# A nanobody at the strands of a cold-shock protein

Let's begin with a lysine. It sits on a strand of our target, a cold-shock protein from Acidimicrobiia, and offers a binder both a charged tip and a long hydrocarbon stem. All the structures and binding effects we'll see are computed, not measured.

Here is the target: MQGVIKSYDPVTGDGVLVNEADLADIDLAADALEGSLFRMLRQGQRVQFDLDENGRATRLRLGSEVDMGTPEF

And here is the starting nanobody: EVQLAESGGGLVEPGGSLRLSCAASGRTDNIFMMGWGRQAPGKQRELVATIFDNGIILYVDSVKGRFTISRDNAKNTVYLQMNSLKPEDTAVYYCNAAEDGRSRRLGESWGQGTQVTVSS

In silico complex, binder last:
């Protein structure tokens, strides 16, 4: 599944992404960045993700498209 | 704290076009995402198009290829060009803006809505 990071708090690890398919908000799971290459997330970052059993986003990975508006990595 | 003003709604025949506008005012410095939702009678409000600060644009499948969202960053104004309108597009259309979102509910704003009616 793919989406775009809407919010991320690096102190708490809380965050929300917008699911690309239906534009719904999906909460990040507490383990969303575990085992990933991400050190933090930025608003507007395109990511791939899986849903956990509670419907939260986990196992975040880089998105399949590079957007002209995401220059920092 | 952010105020959103929609305009451009109206009555149009199937296959017709409308252009919606939304101007943001108030505390606009932290707006990172603007978009459009709609609510048909008896249904839940759904987002249909969104545009992020970095230029990423998302659409739901039901409007993809027919609706185009655009943004004038200098004025915190977002537009929705709606083409090939269908009766199923009949709804109140709401502008949406999201601010710095340390909490998923904080800093999200919705306008009062503008009616779009697609009927012969």
């Amino acid at each position: 599944m793919q989406g775009v990071i809407k919010s991320y708090d690096p102190v708490t690890g809380d965050g929300v992404l917008v699911n690309e398919a239906d534009l719904a908000d999906i909460d990040l799971a507490a383990d969303a960045l575990e085992g990933s290459l991400f050190r933090m997330l930025r608003q507007g970052q395109r990511v791939q993700f899986d849903l956990d059993e509670n419907g939260r986003a986990t196992r975040l990975r880089l998105g399949s498209e590079v957007d002209m508006g995401t220059p920092e990595f | 704290e952010v105020q959103l003003a929609e305009s451009g709604g109206g009555l149009v025949e199937p296959g017709g076009s409308l252009r919606l506008s939304c101007a943001a005012s108030g505390r606009t410095d932290n707006i990172f995402m603007m978009g459009w939702g709609r609510q048909a009678p008896g249904k839940q409000r759904e987002l249909v198009a969104t545009i992020f600060d970095n230029g990423i644009i998302l659409y739901v499948d039901s409007v993809k290829g027919r609706f185009t969202i655009s943004r004038d960053n200098a004025k915190n104004t977002v537009y929705l060009q709606m083409n090939s309108l269908k009766p199923e597009d009949t709804a109140v259309y709401y502008c949406n803006a999201a601010e710095d979102g340390r909490s998923r509910r904080l800093g999200e704003s919705w306008g009062q809505g503008t009616q779009v009616t697609v009927s012969s």

We number sequentially along each chain. The target's lysine is Lys6, met by the binder's Phe32 in CDR1 and Glu108 in CDR3. Meanwhile, CDR2 and nearby framework residues cover the target's Val4 and Leu23. Each variant builds on the best so far, our working design.

## Asp100→Asn

Judged against the start, Asp100→Asn confers improved predicted binding. In CDR3, the aspartate only grazes the target's Gln43, whereas asparagine, whose amide can donate as well as accept, hydrogen-bonds to it. The binder's Leu106 also settles against the target's Lys6. We carry this forward.

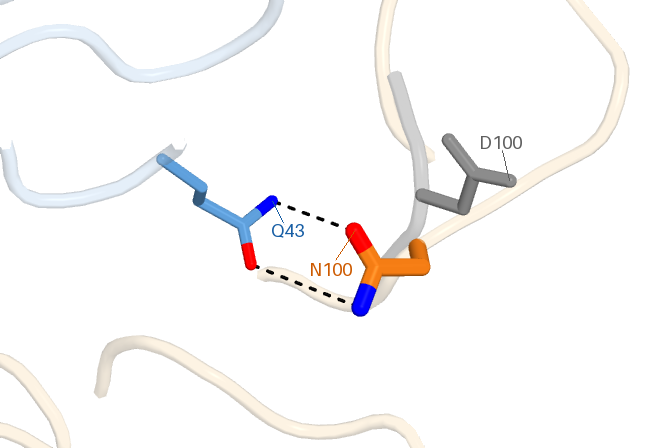
Asp100→Asn beside Gln43, with the old side chain gray, the new one orange and the target blue. In every panel, a dashed line is a polar contact in that particular model; the text counts only contacts that most of the models share.

## Leu58→Gln/Asn100→Leu

For predicted binding, Leu58→Gln/Asn100→Leu is strongly detrimental, and we discard it. No reliable pose emerges. Leu58, in CDR2, normally rests on the target's Val4, Glu20 and Leu23. Making it polar may spoil that packing, but leucine at 100 also cannot hydrogen-bond to the target's Gln43.

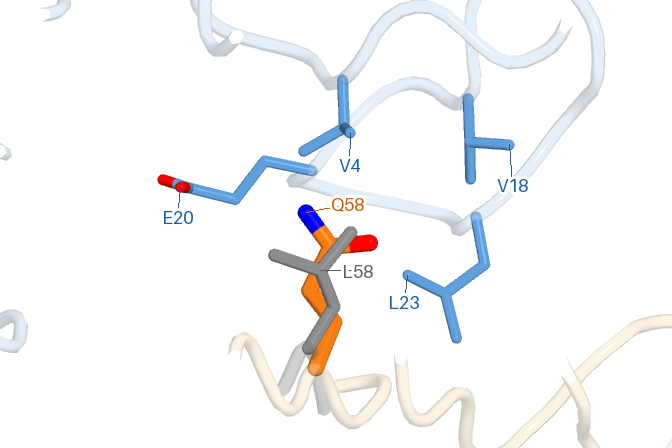
Leu58→Gln near the target's Val4, Val18, Glu20 and Leu23.

## Ile56→Glu/Asn100→Tyr

If we introduce Ile56→Glu/Asn100→Tyr, binding is expected to weaken. In CDR2, Glu56 forms a salt bridge with the target's Arg46 but leaves Val4, while Tyr100 only packs against the target's Gln43. The pose shifts, costing the binder Asn54's hydrogen bond to the Gly44 backbone and Leu106's contacts with Lys6 and Ser7. The salt bridge apparently cannot compensate, so we pass.

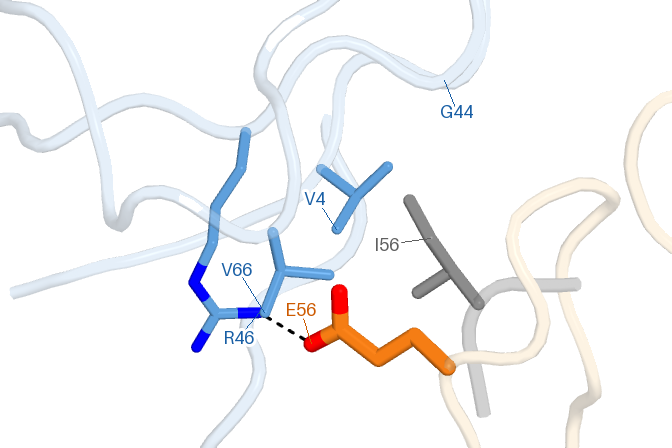
Ile56→Glu with the target's Val4, Gly44, Arg46 and Val66.

## Arg104→Gly/Leu106→Val

Against the working design, Arg104→Gly/Leu106→Val confers improved predicted binding, and we keep both. Yet these CDR3 residues now touch less. Gly104 gives up arginine's faint contact with the target's Ser7, and Val106 merely brushes Lys6, Ser7 and Gln43, where leucine lay against the first two. The contacts don't explain the gain.

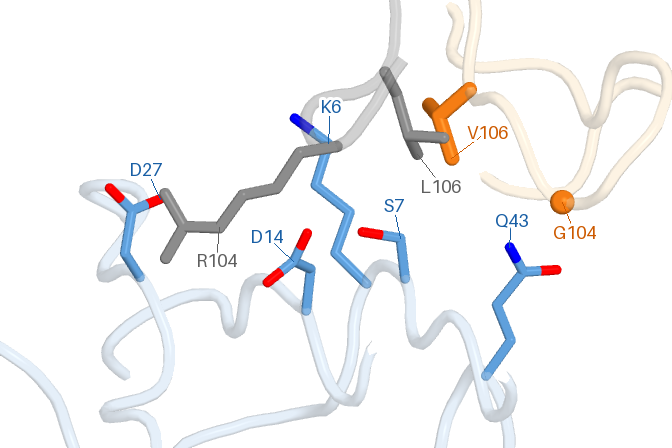
Arg104→Gly/Leu106→Val near the target's Lys6, Ser7, Asp14, Asp27 and Gln43.

## Phe52→Trp/Glu108→Asp

In the model, Phe52→Trp/Glu108→Asp is beneficial for binding, and both stay. Phenylalanine in CDR2 covers the target's Val4 and Gly44; tryptophan also reaches Ile5, Lys6 and Val18, though the binder's Thr50 leaves Leu23. Asp108, like glutamate, pairs with the target's Lys6 while lying near the similarly charged Asp25. The broader ring is a plausible cause, but it isn't tested alone.

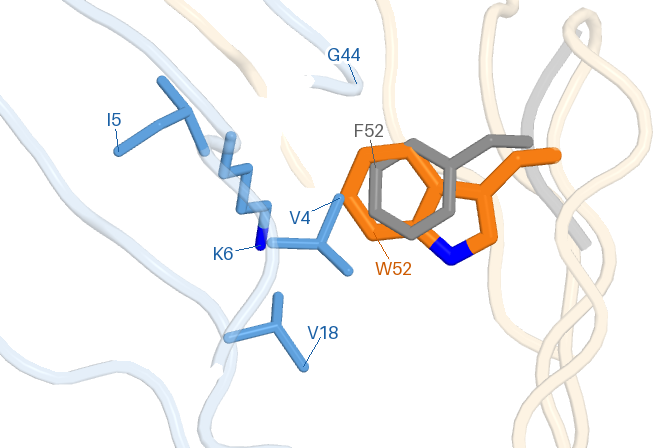
Phe52→Trp with the target's Val4, Ile5, Lys6, Val18 and Gly44.

## Met33→Tyr/Glu99→Val

Introduce Met33→Tyr/Glu99→Val, and binding is predicted to improve. Methionine in CDR1 has no steady partner, but tyrosine both packs and hydrogen-bonds with the target's Lys6, a natural fit for a ring bearing a hydroxyl. The binder's Trp52 lets go of Lys6, and Val60 of Leu23. CDR3 position 99 makes no lasting contact either way, though it could matter indirectly. We adopt both.

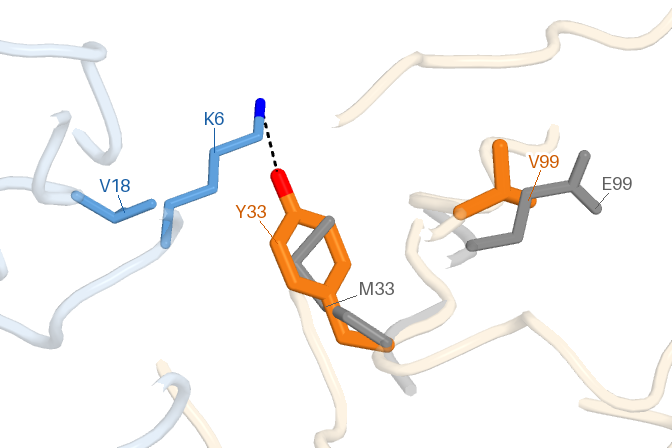
Met33→Tyr/Glu99→Val near the target's Lys6 and Val18, with the old binder laid onto the new pose.

## Phe32→Tyr/Trp52→Gln

Compared with the working design, Phe32→Tyr/Trp52→Gln confers greatly diminished predicted binding, with no dependable pose, and we drop it. Glutamine probably cannot replace tryptophan's broad cover of the target's Val4, Ile5, Val18 and Gly44. The added hydroxyl at 32, where phenylalanine meets the target's Lys6 and Gln43, may also contribute.

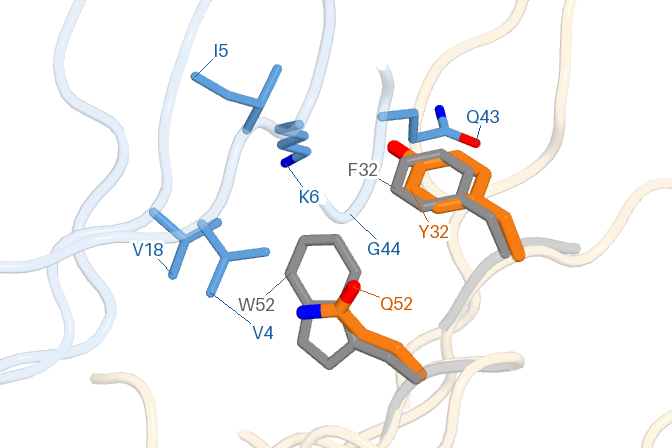
Phe32→Tyr/Trp52→Gln laid onto the earlier pose, with the target's Val4, Ile5, Lys6, Val18, Gln43 and Gly44.

## Phe32→Val/Gly101→Val

For predicted binding, Phe32→Val/Gly101→Val is neutral, so the working design stands. Val32 keeps the target's Gln43 but loses Lys6, which the binder's Trp52 picks up again, perhaps compensating. CDR3 position 101 finds no regular partner before or after.

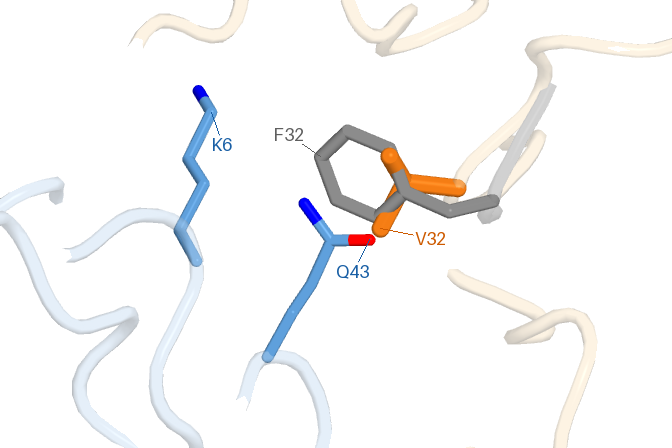
Phe32→Val beside the target's Lys6 and Gln43.

## Ile56→Gln/Leu58→Asn

With Ile56→Gln/Leu58→Asn, binding is expected to weaken sharply, and we reject it. Gln56 trades packing on the target's Val4 and Met68 for a hydrogen bond to Arg46, and Asn58 only skims the surface leucine covered. The binder's Trp52 also loses Ile5, and Asn54 its bond to Gly44. Polar amides seem poorly suited to this largely nonpolar patch.

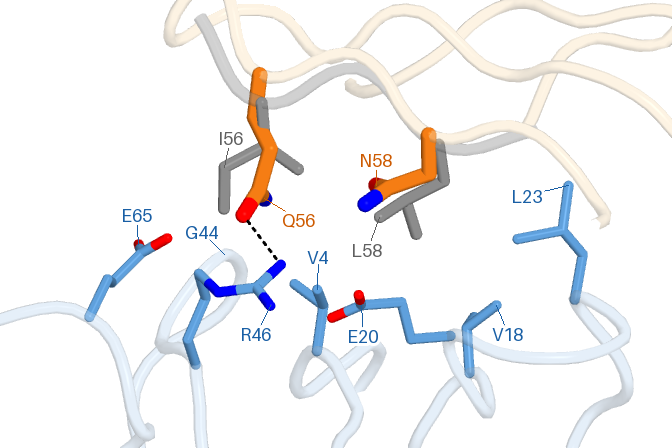
Ile56→Gln/Leu58→Asn with the target's Val4, Val18, Glu20, Leu23, Gly44, Arg46 and Glu65.

## Arg105→His

Arg105→His confers essentially no change in predicted binding, and we retain arginine. Neither side chain holds onto the target from this CDR3 position, which likely explains the indifference.

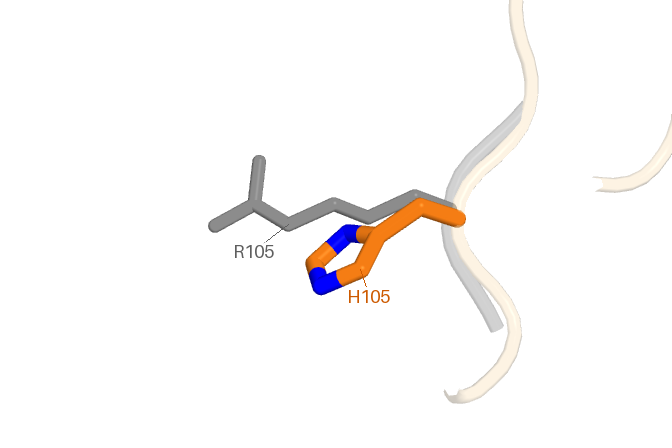
Arg105→His, with no target residue close enough to draw.

## Leu58→Phe/Tyr59→His

The pair Leu58→Phe/Tyr59→His is highly detrimental to modelled binding and isn't kept. The pose becomes uncertain. Phenylalanine is nonpolar but may be too bulky for leucine's place on the target's Val4, Glu20 and Leu23. Its CDR2 neighbor Tyr59 only grazes the target, though we can't exclude an effect there.

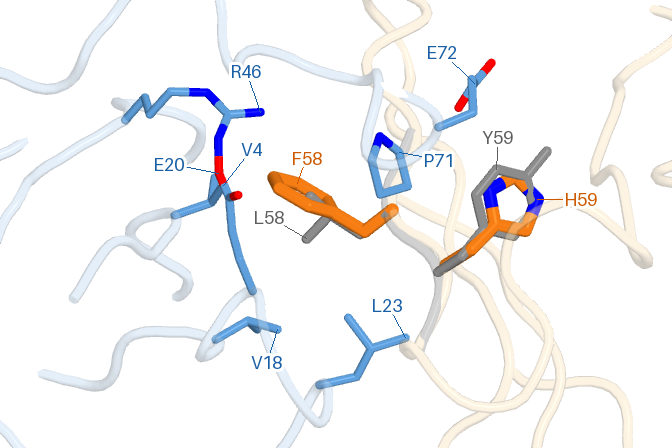
Leu58→Phe/Tyr59→His laid onto the earlier pose, with the target's Val4, Val18, Glu20, Leu23, Arg46, Pro71 and Glu72.

## Leu58→Ile/Val106→Arg

If we make Leu58→Ile/Val106→Arg, predicted binding falls steeply, so we move on without it. Ile58 holds the target's Glu20 and Leu23 but misses Val4, while the binder's Thr50 and Val60 regain Leu23. Val106 by now nestles against the target's Lys6 and Ser7; arginine leaves both, perhaps repelled by the lysine. Either substitution could be responsible.

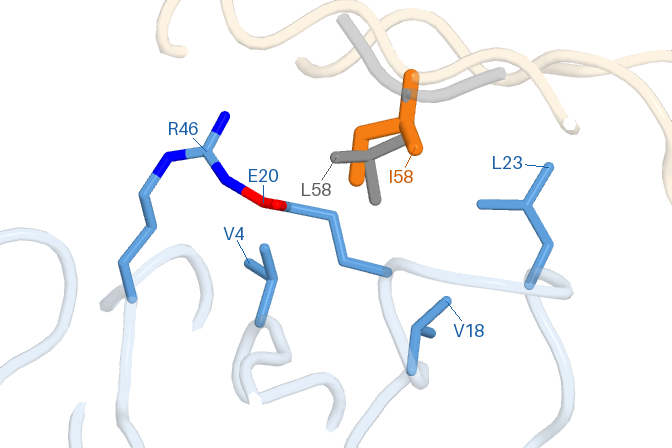
Leu58→Ile with the target's Val4, Val18, Glu20, Leu23 and Arg46.

## Asn30→Ser

Judged against the working design, Asn30→Ser leaves predicted binding about level, and we keep asparagine. This CDR1 position has no steady contact in either form. Notice that the binder's Leu58 slips off the target's Val4, so losing that contact alone need not be costly.

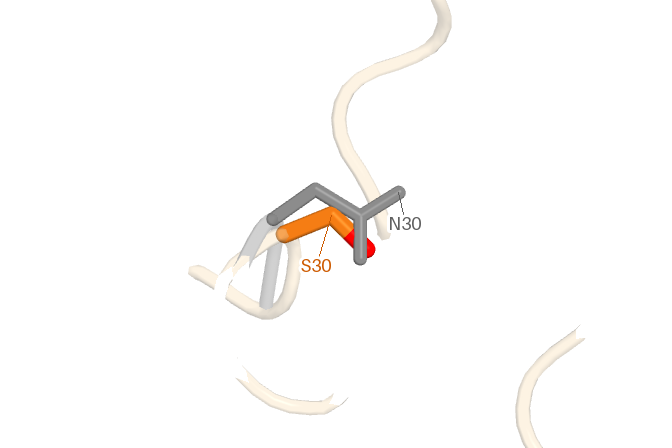
Asn30→Ser, with no target residue within drawing range.

## Tyr59→Arg/Gly104→Glu

For computed binding, Tyr59→Arg/Gly104→Glu is detrimental, and we set it aside. Like tyrosine, Arg59 only brushes the target's Glu20 and Leu23, and it loses a faint touch on Ala21. Glu104 brings negative charge near the target's Asp9, so repulsion is a reasonable suspect.

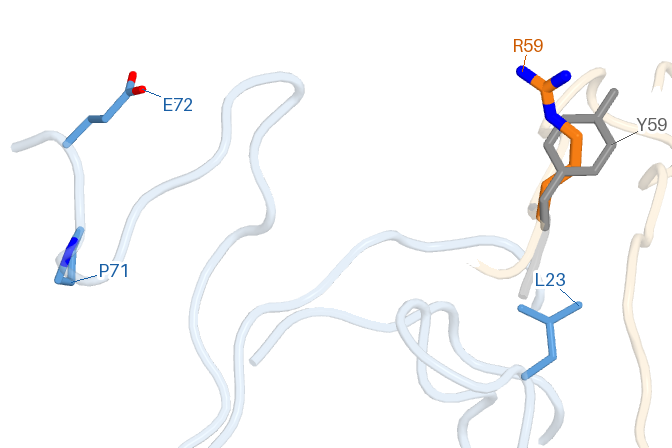
Tyr59→Arg near the target's Leu23, Pro71 and Glu72.

## Ser103→Pro

Put Ser103→Pro into CDR3, and binding is expected to stay about the same. Serine has no consistent partner, and proline just grazes the target's Asp9, apparently too lightly to matter. Serine stays.

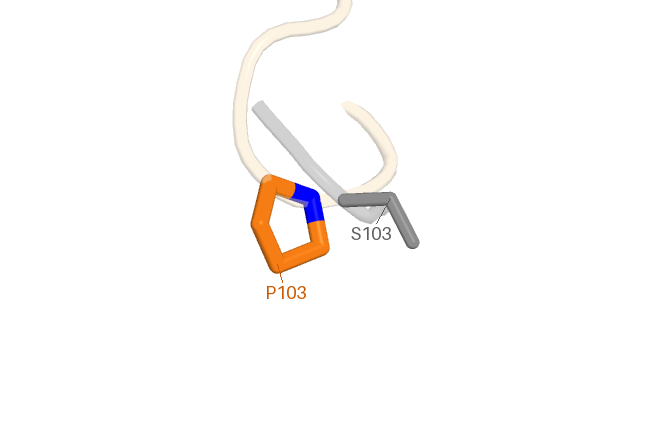
Ser103→Pro, with no target residue near enough to show.

## Tyr33→Trp/Leu58→Pro

Relative to the working design, Tyr33→Trp/Leu58→Pro confers much weaker predicted binding, without a trustworthy pose, and we decline it. Tryptophan lacks the hydroxyl tyrosine offers the target's Lys6, while proline may distort CDR2 and uncover the target's Leu23. We can't separate these effects.

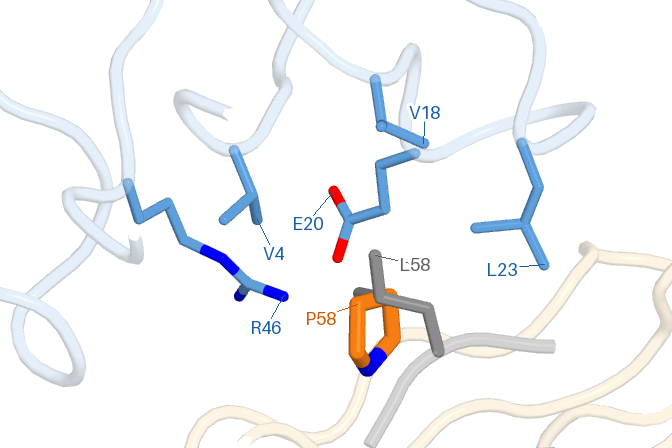
Leu58→Pro near the target's Val4, Val18, Glu20, Leu23 and Arg46.

## The resulting design

Our best design combines Met33→Tyr/Phe52→Trp/Glu99→Val/Asp100→Asn/Arg104→Gly/Leu106→Val/Glu108→Asp. It is predicted to bind far better than the start, with a confidently modelled interface.

Here is its sequence: EVQLAESGGGLVEPGGSLRLSCAASGRTDNIFYMGWGRQAPGKQRELVATIWDNGIILYVDSVKGRFTISRDNAKNTVYLQMNSLKPEDTAVYYCNAAVNGRSGRVGDSWGQGTQVTVSS

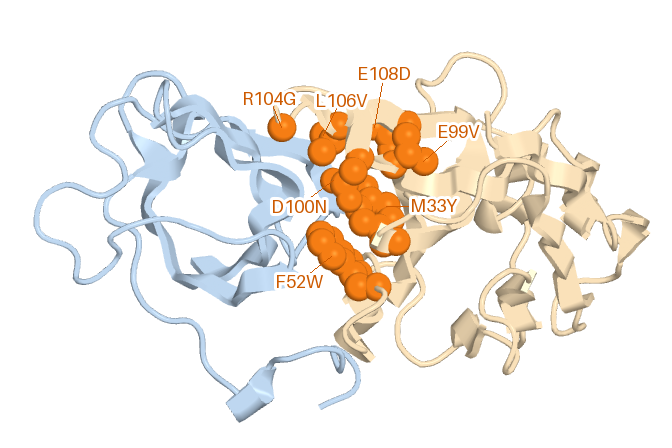
The final complex, target pale blue and binder pale orange, with side chains that differ from the start as orange spheres.

So what does this target want? The predictions favor surrounding its Lys6 with the binder's Tyr33 for packing and hydrogen bonding, an acid at 108 for the charge, and compact nonpolar Val106. Phe32 joins them, though valine appears tolerable there. For the target's Gln43, they favor an amide at binder position 100, the only improvement isolated by a single substitution.

Across the target's Val4, Val18 and Leu23, they favor nonpolar cover: a broad ring at binder position 52, isoleucine at 56, and leucines at 47 and 58, with Asn54 bonding to the target's Gly44 backbone. Every variant replacing Leu58 fares far worse, although each carries a second substitution.

Finally, the predictions argue against trading that packing for polar contacts with the target's Arg46 and, more tentatively, against placing an acid near its Asp9 or an arginine beside its Lys6.